The target was a PadR-family transcriptional regulator from Acidobacteriota, possibly just one domain of the protein.

Target sequence: MEPLSEAVLFILLSLAEQPRHGYSILKDVEEMSAGRVLLSTGTLYGALRRLLEDRWIERVKQQDTTRGKVAYRLTGSGLTRVQHEMERMKHITRLARVRVAAKEA

Starting nanobody, numbered sequentially along the chain: EVQLQASGGGLVQPGGSLRLSCAASGITISNAFMSWYRQAPGKQREVVATIVDEGVVMYQDSVEGRFTISRDMAKNTVYLQMNSLKPEDTAVYFCNAEITDGDPVQYWGQGTQVTVSS

The two are predicted to dock like this:
């Protein structure tokens, strides 16, 4: 199973908190990453398209006067994928602690 | 070679309207994510609107309901209709094209000044 890119991980984490439309995701990812992940709109919507195809996120139907405004939310399978990524990171962190402690000794 | 020519800026009173145009050459706009950005004096450049396809658009919260992004495929041109303009909309507006069907590449147009002042 291939690791999630940092951008994809932050997009999924943003949607784990609450449903969001594209502008809100873009701002939230910038904030969560302390400015290290700056998404262009093309990168954002390219990623959203792929996440929809994988069924990790879904569109939320919102009735308003602005056509084309779309909100997204994390699906159950998307949450499972994030949780799997979290377990992978826990394992890496455990290994890192051992190796860093050996260097400091 | 990709060129984006933005035009349609100007001086307008609060509550007025302007329509910005971005004529593209060297790319076909249906192959790109087309956006309008703006930069006010002393501020960072920010996205205003993006059109992904006919059914999906994005707007910055502050312009929601007042601005409309659209495109004309026959003219290879993207538009930003700006209604109910406010002094805080004063900025240089930039057209941007992003192509992602290979190496992600952004192209920027020359800015066009929009000034909203009484």
């Amino acid at each position: 199973m291939e690791p999630l890119s940092e951008a994809v991980l932050f997009i999924l984490l943003s949607l784990a908190e609450q449903p969001r439309h594209g502008y809100s995701i873009l701002k939230d990812v910038e904030e969560m990453s302390a400015g290290r992940v700056l998404l262009s709109t093309g990168t954002l919507y390219g990623a959203l398209r792929r996440l929809l195809e994988d069924r990790w996120i879904e569109r939320v139907k919102q009735q308003d006067t602005t056509r084309g405004k779309v909100a997204y939310r994390l699906t159950g399978s998307g949450l499972t994928r994030v949780q799997h990524e979290m377990e992978r990171m826990k394992h890496i962190t455990r290994l890192a602690r051992v190796r860093v402690a050996a260097k400091e000794a | 070679e990709v060129q984006l020519q933005a035009s349609g800026g100007g001086l307008v009173q609060p509550g007025g309207s302007l329509r910005l145009s971005c004529a593209a050459s060297g790319i076909t706009i249906s192959n790109a994510f087309m956006s309008w950005y703006r930069q006010a004096p002393g501020k960072q450049r920010e996205v205003v609107a993006t059109i992904v396809d006919e059914g999906v658009v994005m707007y910055q919260d502050s312009v929601e309901g007042r601005f409309t992004i659209s495109r004309d495929m026959a003219k290879n041109t993207v538009y930003l209709q700006m209604n109910s303009l406010k002094p805080e909309d004063t900025a240089v507006y930039f057209c941007n094209a992003e192509i992602t069907d290979g190496d992600p590449v952004q192209y920027w147009g020359q800015g066009t000044q929009v000034t909203v002042s009484s």

Every structure and effect described here came from a computer prediction of the interface, and none was measured.

We began with Val52→Thr + Glu54→Asp in the binder's CDR2, and this variant ranked lower than the starting design. Thr52 rested against the target's Tyr45, as valine had. Asp54 made a hydrogen bond to Tyr45 and a salt bridge to the target's Arg49, where glutamate had held no steady contact. Those gains did not explain the result, although a polar threonine may have suited the aromatic ring less well.

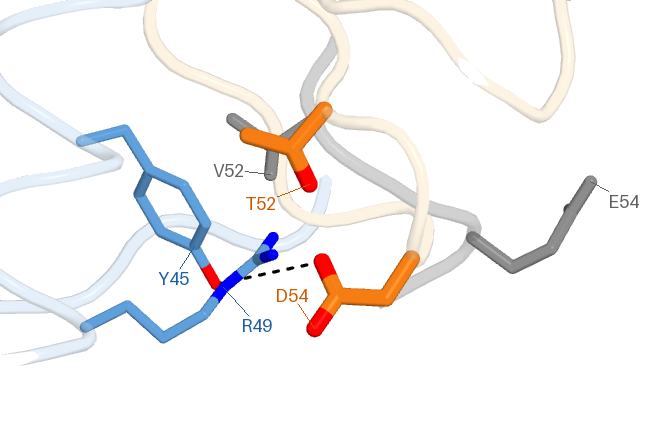
Val52→Thr + Glu54→Asp near the target's Tyr45 and Arg49, with old side chains in gray, new ones in orange and target residues in blue. These views use one predicted model apiece and draw its polar contacts as dashes; the text goes by what most predictions agree on, which may be fewer bonds.

Ser35→Asp + Tyr59→Phe was strongly disfavored by the calculation, which could not place the binder with confidence. In the incumbent, still the starting design, Ser35 of CDR1 hydrogen-bonded to the target's Thr41, while Tyr59 of CDR2 only grazed the target's Tyr23. A charge may have been hard to accommodate in place of serine's small hydroxyl, but the two replacements were not separated.

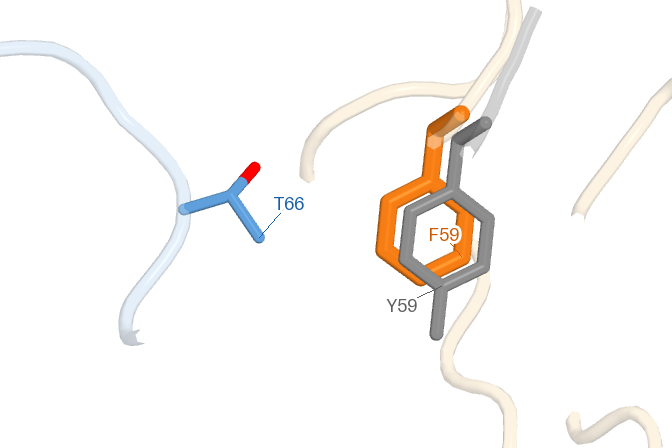
The binder's Tyr59→Phe, shown with the target's Thr66.

With Phe33→Ile + Val56→Thr, predicted affinity was lower, and no reliable complex emerged. Phe33 of CDR1 had lain against Gly42 and Tyr45 on a target helix, whereas Val56 of CDR2 had been at the fringe. Glycine leaves a helix surface open to a flat ring, and branched isoleucine may have covered it poorly.

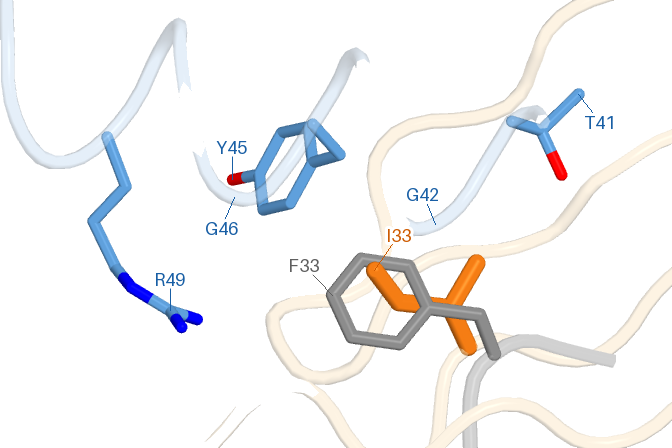
Phe33→Ile beside the target's Thr41, Gly42, Tyr45, Gly46 and Arg49.

Next came Gly55→Tyr + Tyr59→Arg, both in CDR2, and the variant ranked far lower, with its placement uncertain. The original residues had only brushed the target, at Gly68 and Tyr23 respectively, so lost contacts explained little. Glycine permits backbone turns that other residues resist, and the loop may have needed that freedom. The new positive charge was another possible cause.

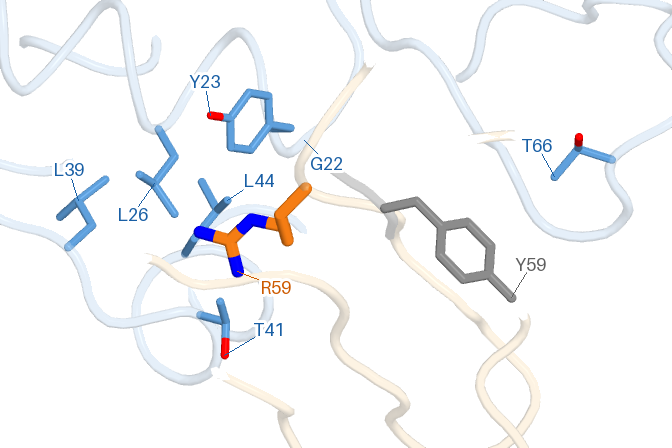
The binder's Tyr59→Arg, overlaid on the earlier design's pose, with target residues including Tyr23, Leu26 and Thr41.

In CDR3, Gly102→Asp + Gln106→Glu was predicted to be strongly deleterious. Gly102 had made no lasting contact, and Gln106 had only just reached the target's Ser40. The variant had no dependable binding geometry, and those sparse contacts did not reveal why.

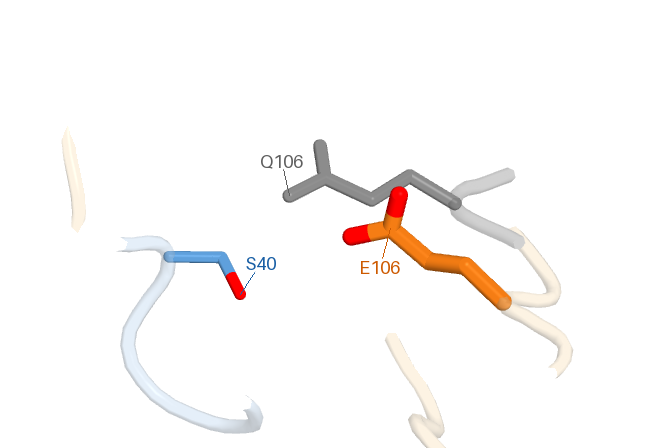
Gln106→Glu next to the target's Ser40.

Val52→Tyr + Glu98→Tyr made the nanobody much less likely to bind, by the model, and left its position unresolved. Val52 had leaned on the target's Tyr45. Glu98, in CDR3, had hydrogen-bonded to the target's Ser40 and to the backbone of Gly42. A carboxylate suits such donors near the start of a helix, and a bulky tyrosine probably could not stand in for it, though either ring might have caused crowding.

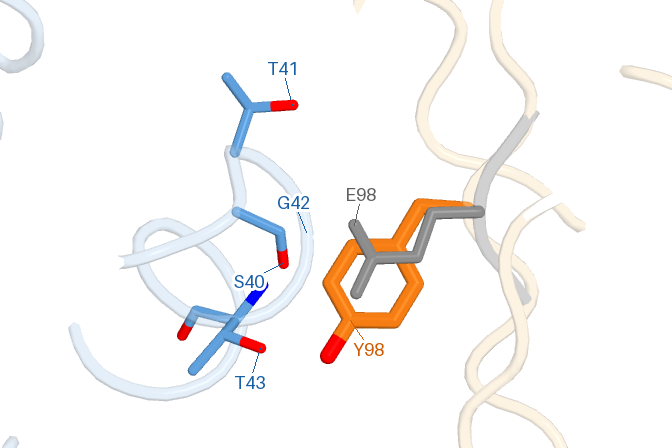
Glu98→Tyr, superimposed on the earlier design's pose, with the target's Ser40, Thr41, Gly42 and Thr43.

Met34→Pro + Asp53→Glu was favored by the calculation. At position 34 in CDR1, neither methionine nor proline made steady contact. In CDR2, Asp53 had also lacked a partner, but Glu53 formed salt bridges with the target's Arg49, on the helix, and Arg59, on a strand. The extra methylene plausibly brought the charge within reach, although proline might have helped by shaping its loop. Both replacements were carried forward in the new incumbent.

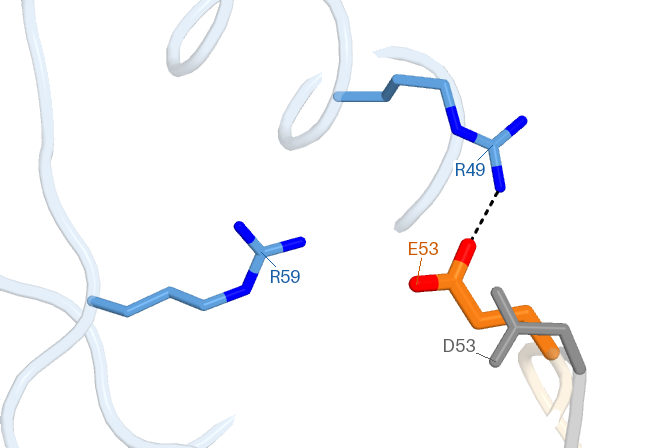
Asp53→Glu with the target's Arg49 and Arg59.

On that background, Phe33→Leu + Thr100→Asp ranked lower. Leu33 touched the target's Thr41 but gave up phenylalanine's contacts with Gly42 and Tyr45. In CDR3, Thr100 had also lain against Gly42, while aspartate found no steady partner. The binder's Val57 lost its packing on the target's Gly68 as well. Uncovering the helix around Gly42 was a likely cost.

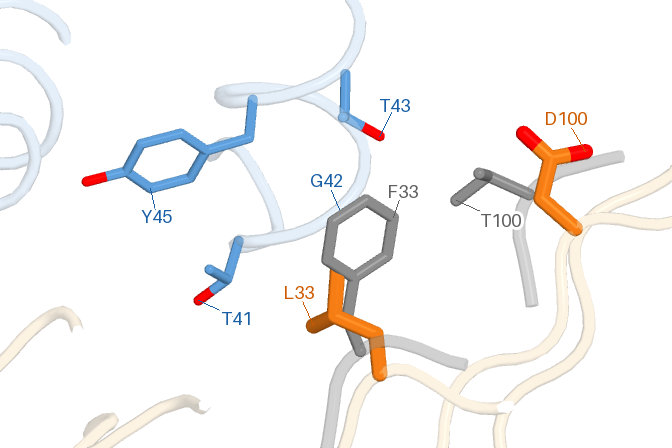
Phe33→Leu + Thr100→Asp around the target's Thr41, Gly42, Thr43 and Tyr45.

For Gly55→Met + Pro104→Leu, predicted affinity was much lower. Met55 skimmed the target's Gly68, as glycine had. Leu104, in CDR3, lightly touched the target's Ser40 and Thr43, where proline had brushed Thr43 alone. Such small differences could not account for the drop. Glycine and proline both influence backbone shape, so the penalty may have arisen within the loops.

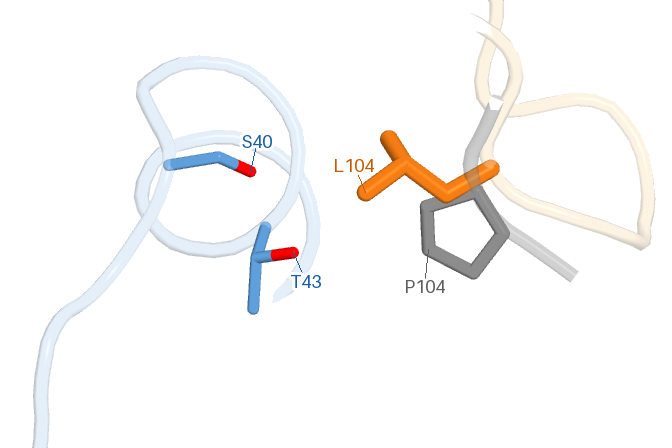
Pro104→Leu near the target's Ser40 and Thr43.

The calculation strongly disfavored Phe33→Ser + Thr50→Leu and gave no trustworthy arrangement of the two chains. Serine removed the ring that had covered the target's Gly42 and Tyr45. Thr50, in CDR2, had both packed against and hydrogen-bonded to the target's Thr41, and leucine was larger and had no hydroxyl. Either loss could have unsettled the grip on this helix.

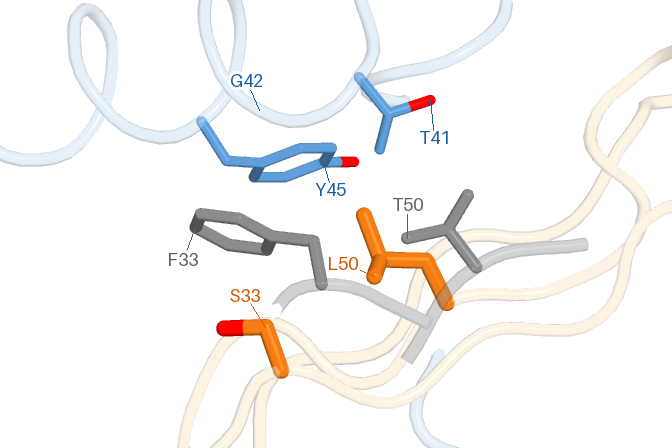
Phe33→Ser + Thr50→Leu facing the target's Thr41, Gly42 and Tyr45.

Pro104→Ser + Gln106→Asp was predicted to be deleterious. Ser104 kept proline's glancing contact with the target's Thr43, while the shorter Asp106 lost glutamine's faint contact with Ser40. Little changed at the interface, so a more flexible CDR3 or the added charge remained only possible explanations.

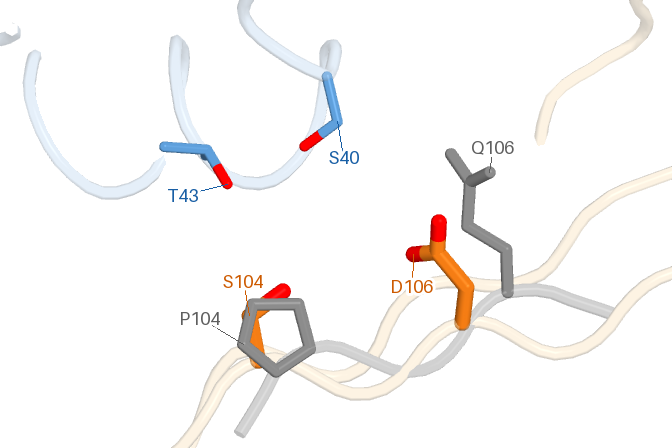
Pro104→Ser + Gln106→Asp alongside the target's Ser40 and Thr43.

Thr50→Asn + Gly55→Met ranked far below the incumbent, and the model could not settle on a complex. Asparagine could in principle hydrogen-bond, but it lacked the compact, branched shape with which threonine had met the target's Thr41. Met55 had already appeared in a strongly disfavored variant, so the loss could not be assigned to position 50 alone.

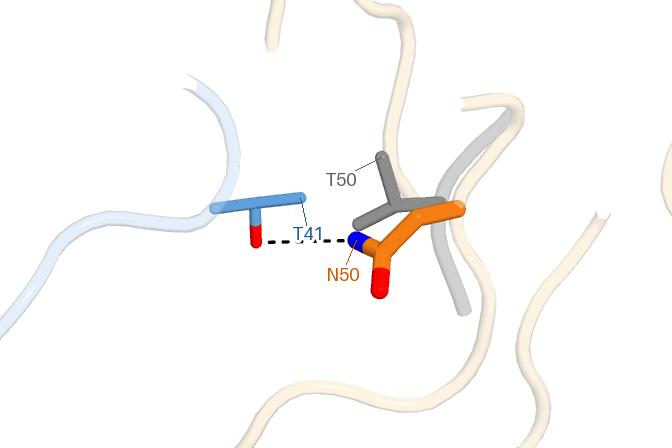
The binder's Thr50→Asn opposite the target's Thr41.

With Phe33→Trp + Thr50→Val, binding was much less likely, by the model, and the docking was again uncertain. Tryptophan enlarged the ring that had faced the target's Gly42 and Tyr45. Valine kept threonine's shape but lacked the hydroxyl that had bonded to the target's Thr41. Leucine, asparagine and valine at position 50 had now all accompanied large losses, suggesting that both shape and hydroxyl mattered.

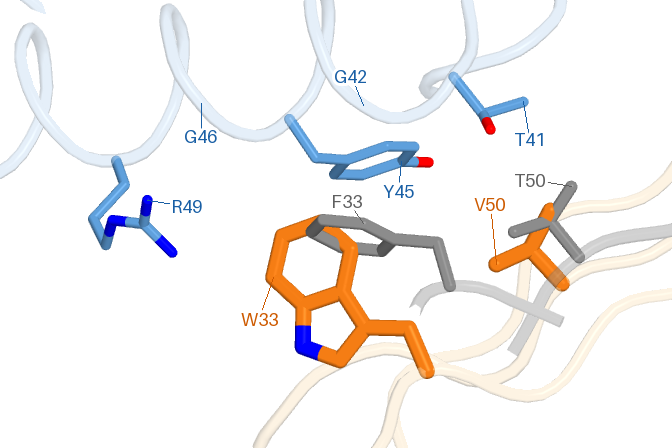
Phe33→Trp + Thr50→Val with target residues including Thr41, Gly42 and Tyr45.

Predicted affinity was far lower for Phe33→Leu + Met58→Ser, which yielded no credible bound structure. Met58 of CDR2 had nestled among the target's Gly22, Tyr23, Thr41 and Tyr45, and serine was too short to span that space. Leu33 had retained a defined complex when paired with Asp100, so the greater damage here pointed toward the loss of methionine's flexible, nonpolar chain.

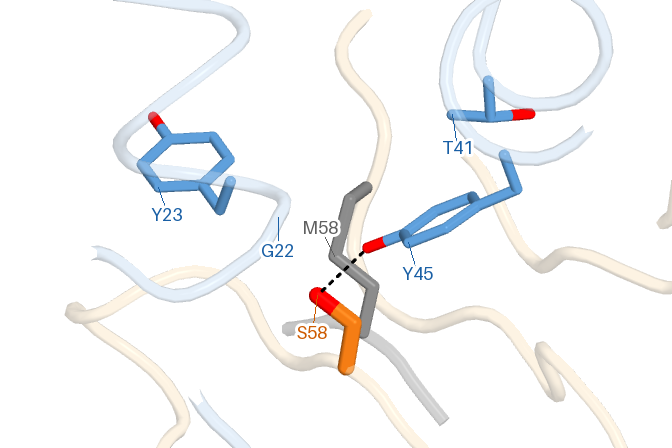
Met58→Ser among the target's Gly22, Tyr23, Thr41 and Tyr45.

Val52→Tyr + Val56→Ser was disfavored by the calculation. Tyr52 packed against the target's Tyr45, as valine had. Val56 had rested on the target's Val70 in the incumbent, but serine scarcely reached it. The binder's Glu98 gained a hydrogen bond to Thr43, while Met58 slipped off Gly22. The weakened nonpolar contact at position 56, or an unhelpful hydroxyl at 52, may have tipped the balance.

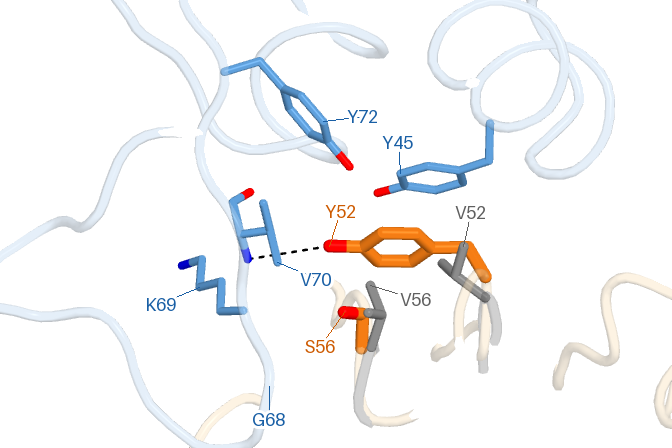
Val52→Tyr + Val56→Ser with target residues including Tyr45 and Val70.

Val57→Ile + Glu98→Gln also ranked lower. Ile57, in CDR2, kept the main-chain hydrogen bond to the target's Gly68 but lost valine's packing there. Gln98 preserved the hydrogen bonds to the target's Ser40 and Gly42 backbone, and packed against Gly42 too. A neutral amide generally accepts such bonds more weakly than a carboxylate, so the lost charge and the lost packing were both candidates.

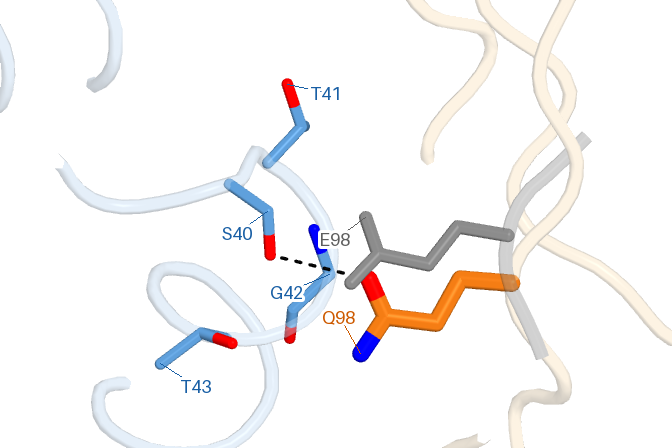
Glu98→Gln beside the target's Ser40, Thr41, Gly42 and Thr43.

Val52→Phe + Tyr59→Leu was predicted to be beneficial. Where valine had reached only the target's Tyr45, Phe52 lay across Thr41, Gly42 and Tyr45. Leu59 stayed peripheral, as tyrosine had been. Nearby contacts shifted: the binder's Glu53 exchanged its salt bridge to the target's Arg59 for a hydrogen bond to Tyr45, Val56 gained Tyr45, Met58 traded Tyr23 for Leu44, and Thr100 left Gly42.

Broader coverage of the helix by a nonpolar ring was a plausible reason for the gain. Tyrosine had shown no such spread at position 52, perhaps because of its hydroxyl, but the accompanying replacements differed. Phe52 and Leu59 both entered the incumbent.

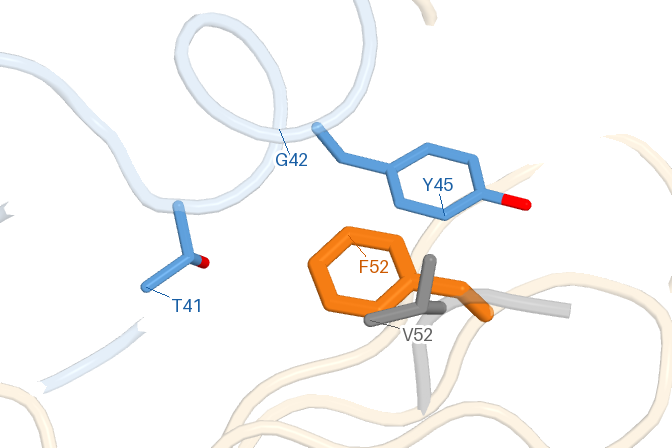
Val52→Phe against the target's Thr41, Gly42 and Tyr45.

Phe33→Trp + Gly102→Asp was predicted to be essentially neutral, and the incumbent stayed. Trp33 covered the target's Gly42 and Tyr45 as phenylalanine had, and Asp102, like glycine, had no steady contact. The binder's Glu98 lost its hydrogen bond to the Gly42 backbone. This tolerance cast suspicion on Val50 and Glu106, the earlier partners of these replacements, although the background had since changed.

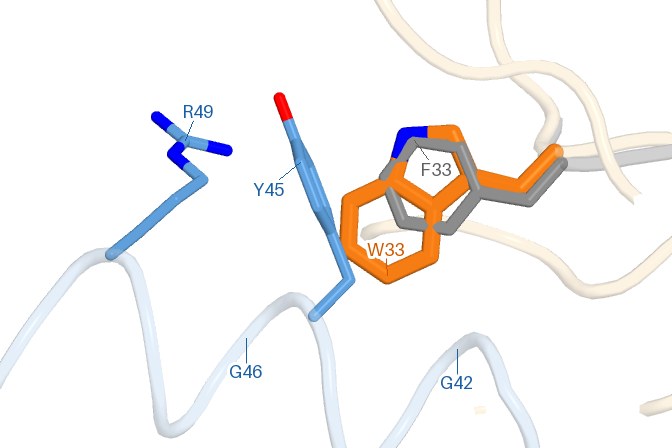
Phe33→Trp with the target's Gly42, Tyr45, Gly46 and Arg49.

For Val56→Ile + Val57→Asp, predicted affinity was much lower. Ile56 held the target's Val70 but lost Tyr45. Asp57 kept the main-chain bond and packing with the target's Gly68, but lost valine's contact with Lys69 and formed no salt bridge there. Met58 moved from Leu44 and Tyr45 to Tyr23. New contacts from the binder's Ser35 to Thr41 and from Glu53 to Tyr45 evidently did not compensate for the disturbed nonpolar packing.

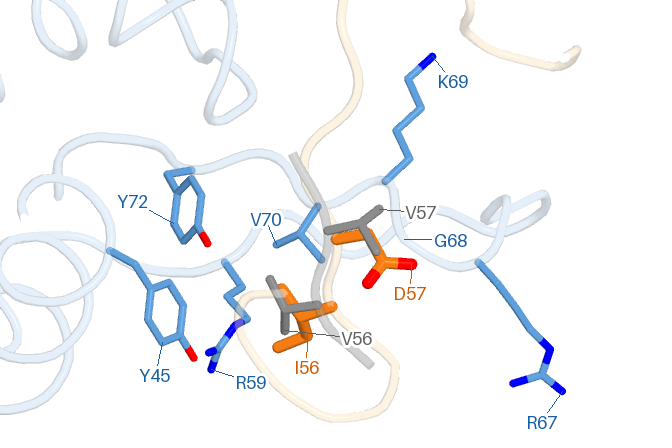
Val56→Ile + Val57→Asp with target residues including Tyr45, Gly68, Lys69 and Val70.

The best design overall therefore carried Met34→Pro + Val52→Phe + Asp53→Glu + Tyr59→Leu. It ranked far higher than the start, with moderate confidence in its predicted interface.

Final sequence: EVQLQASGGGLVQPGGSLRLSCAASGITISNAFPSWYRQAPGKQREVVATIFEEGVVMLQDSVEGRFTISRDMAKNTVYLQMNSLKPEDTAVYFCNAEITDGDPVQYWGQGTQVTVSS

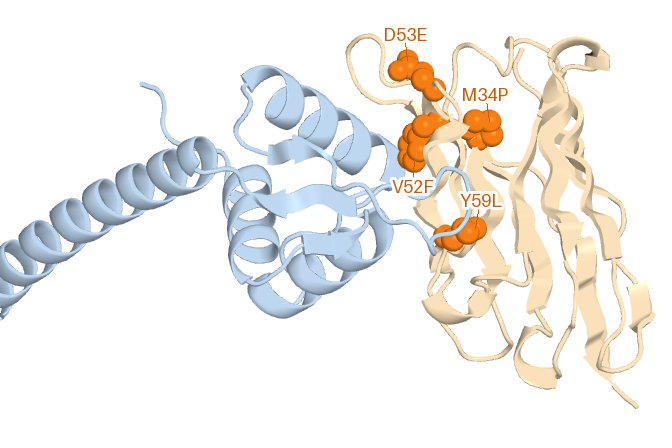
The final complex, with the target in pale blue, the binder in pale orange and side chains differing from the start as orange spheres.

So what did this target want from a binder? Above all, the predictions favored nonpolar coverage of its helix at Thr41, Gly42 and Tyr45: an aromatic ring at binder position 33, phenylalanine at 52 and a long methionine at 58. Polar partners completed that patch, with Thr50 meeting the target's Thr41, Glu98 meeting Ser40 and the Gly42 backbone, and Glu53 reaching Tyr45 and Arg49.

Along the target's loop from Gly68 to Val70, the predictions favored valines at binder positions 56 and 57, the latter also bonding through its main chain. Framework residues contributed too, though they were never varied: Val47, Gln60 and Asp61 lay against the target's Tyr23, and Glu64 formed a salt bridge with Lys69.

Because replacements came in pairs, the cautions for single positions remained inferences. The predictions argued against losing the ring at 33, replacing Thr50 or Glu98, shortening Met58, or making positions 52, 56 and 57 more polar. They also favored leaving Gly55, Pro104 and Gln106 alone, even though those residues hardly met the target.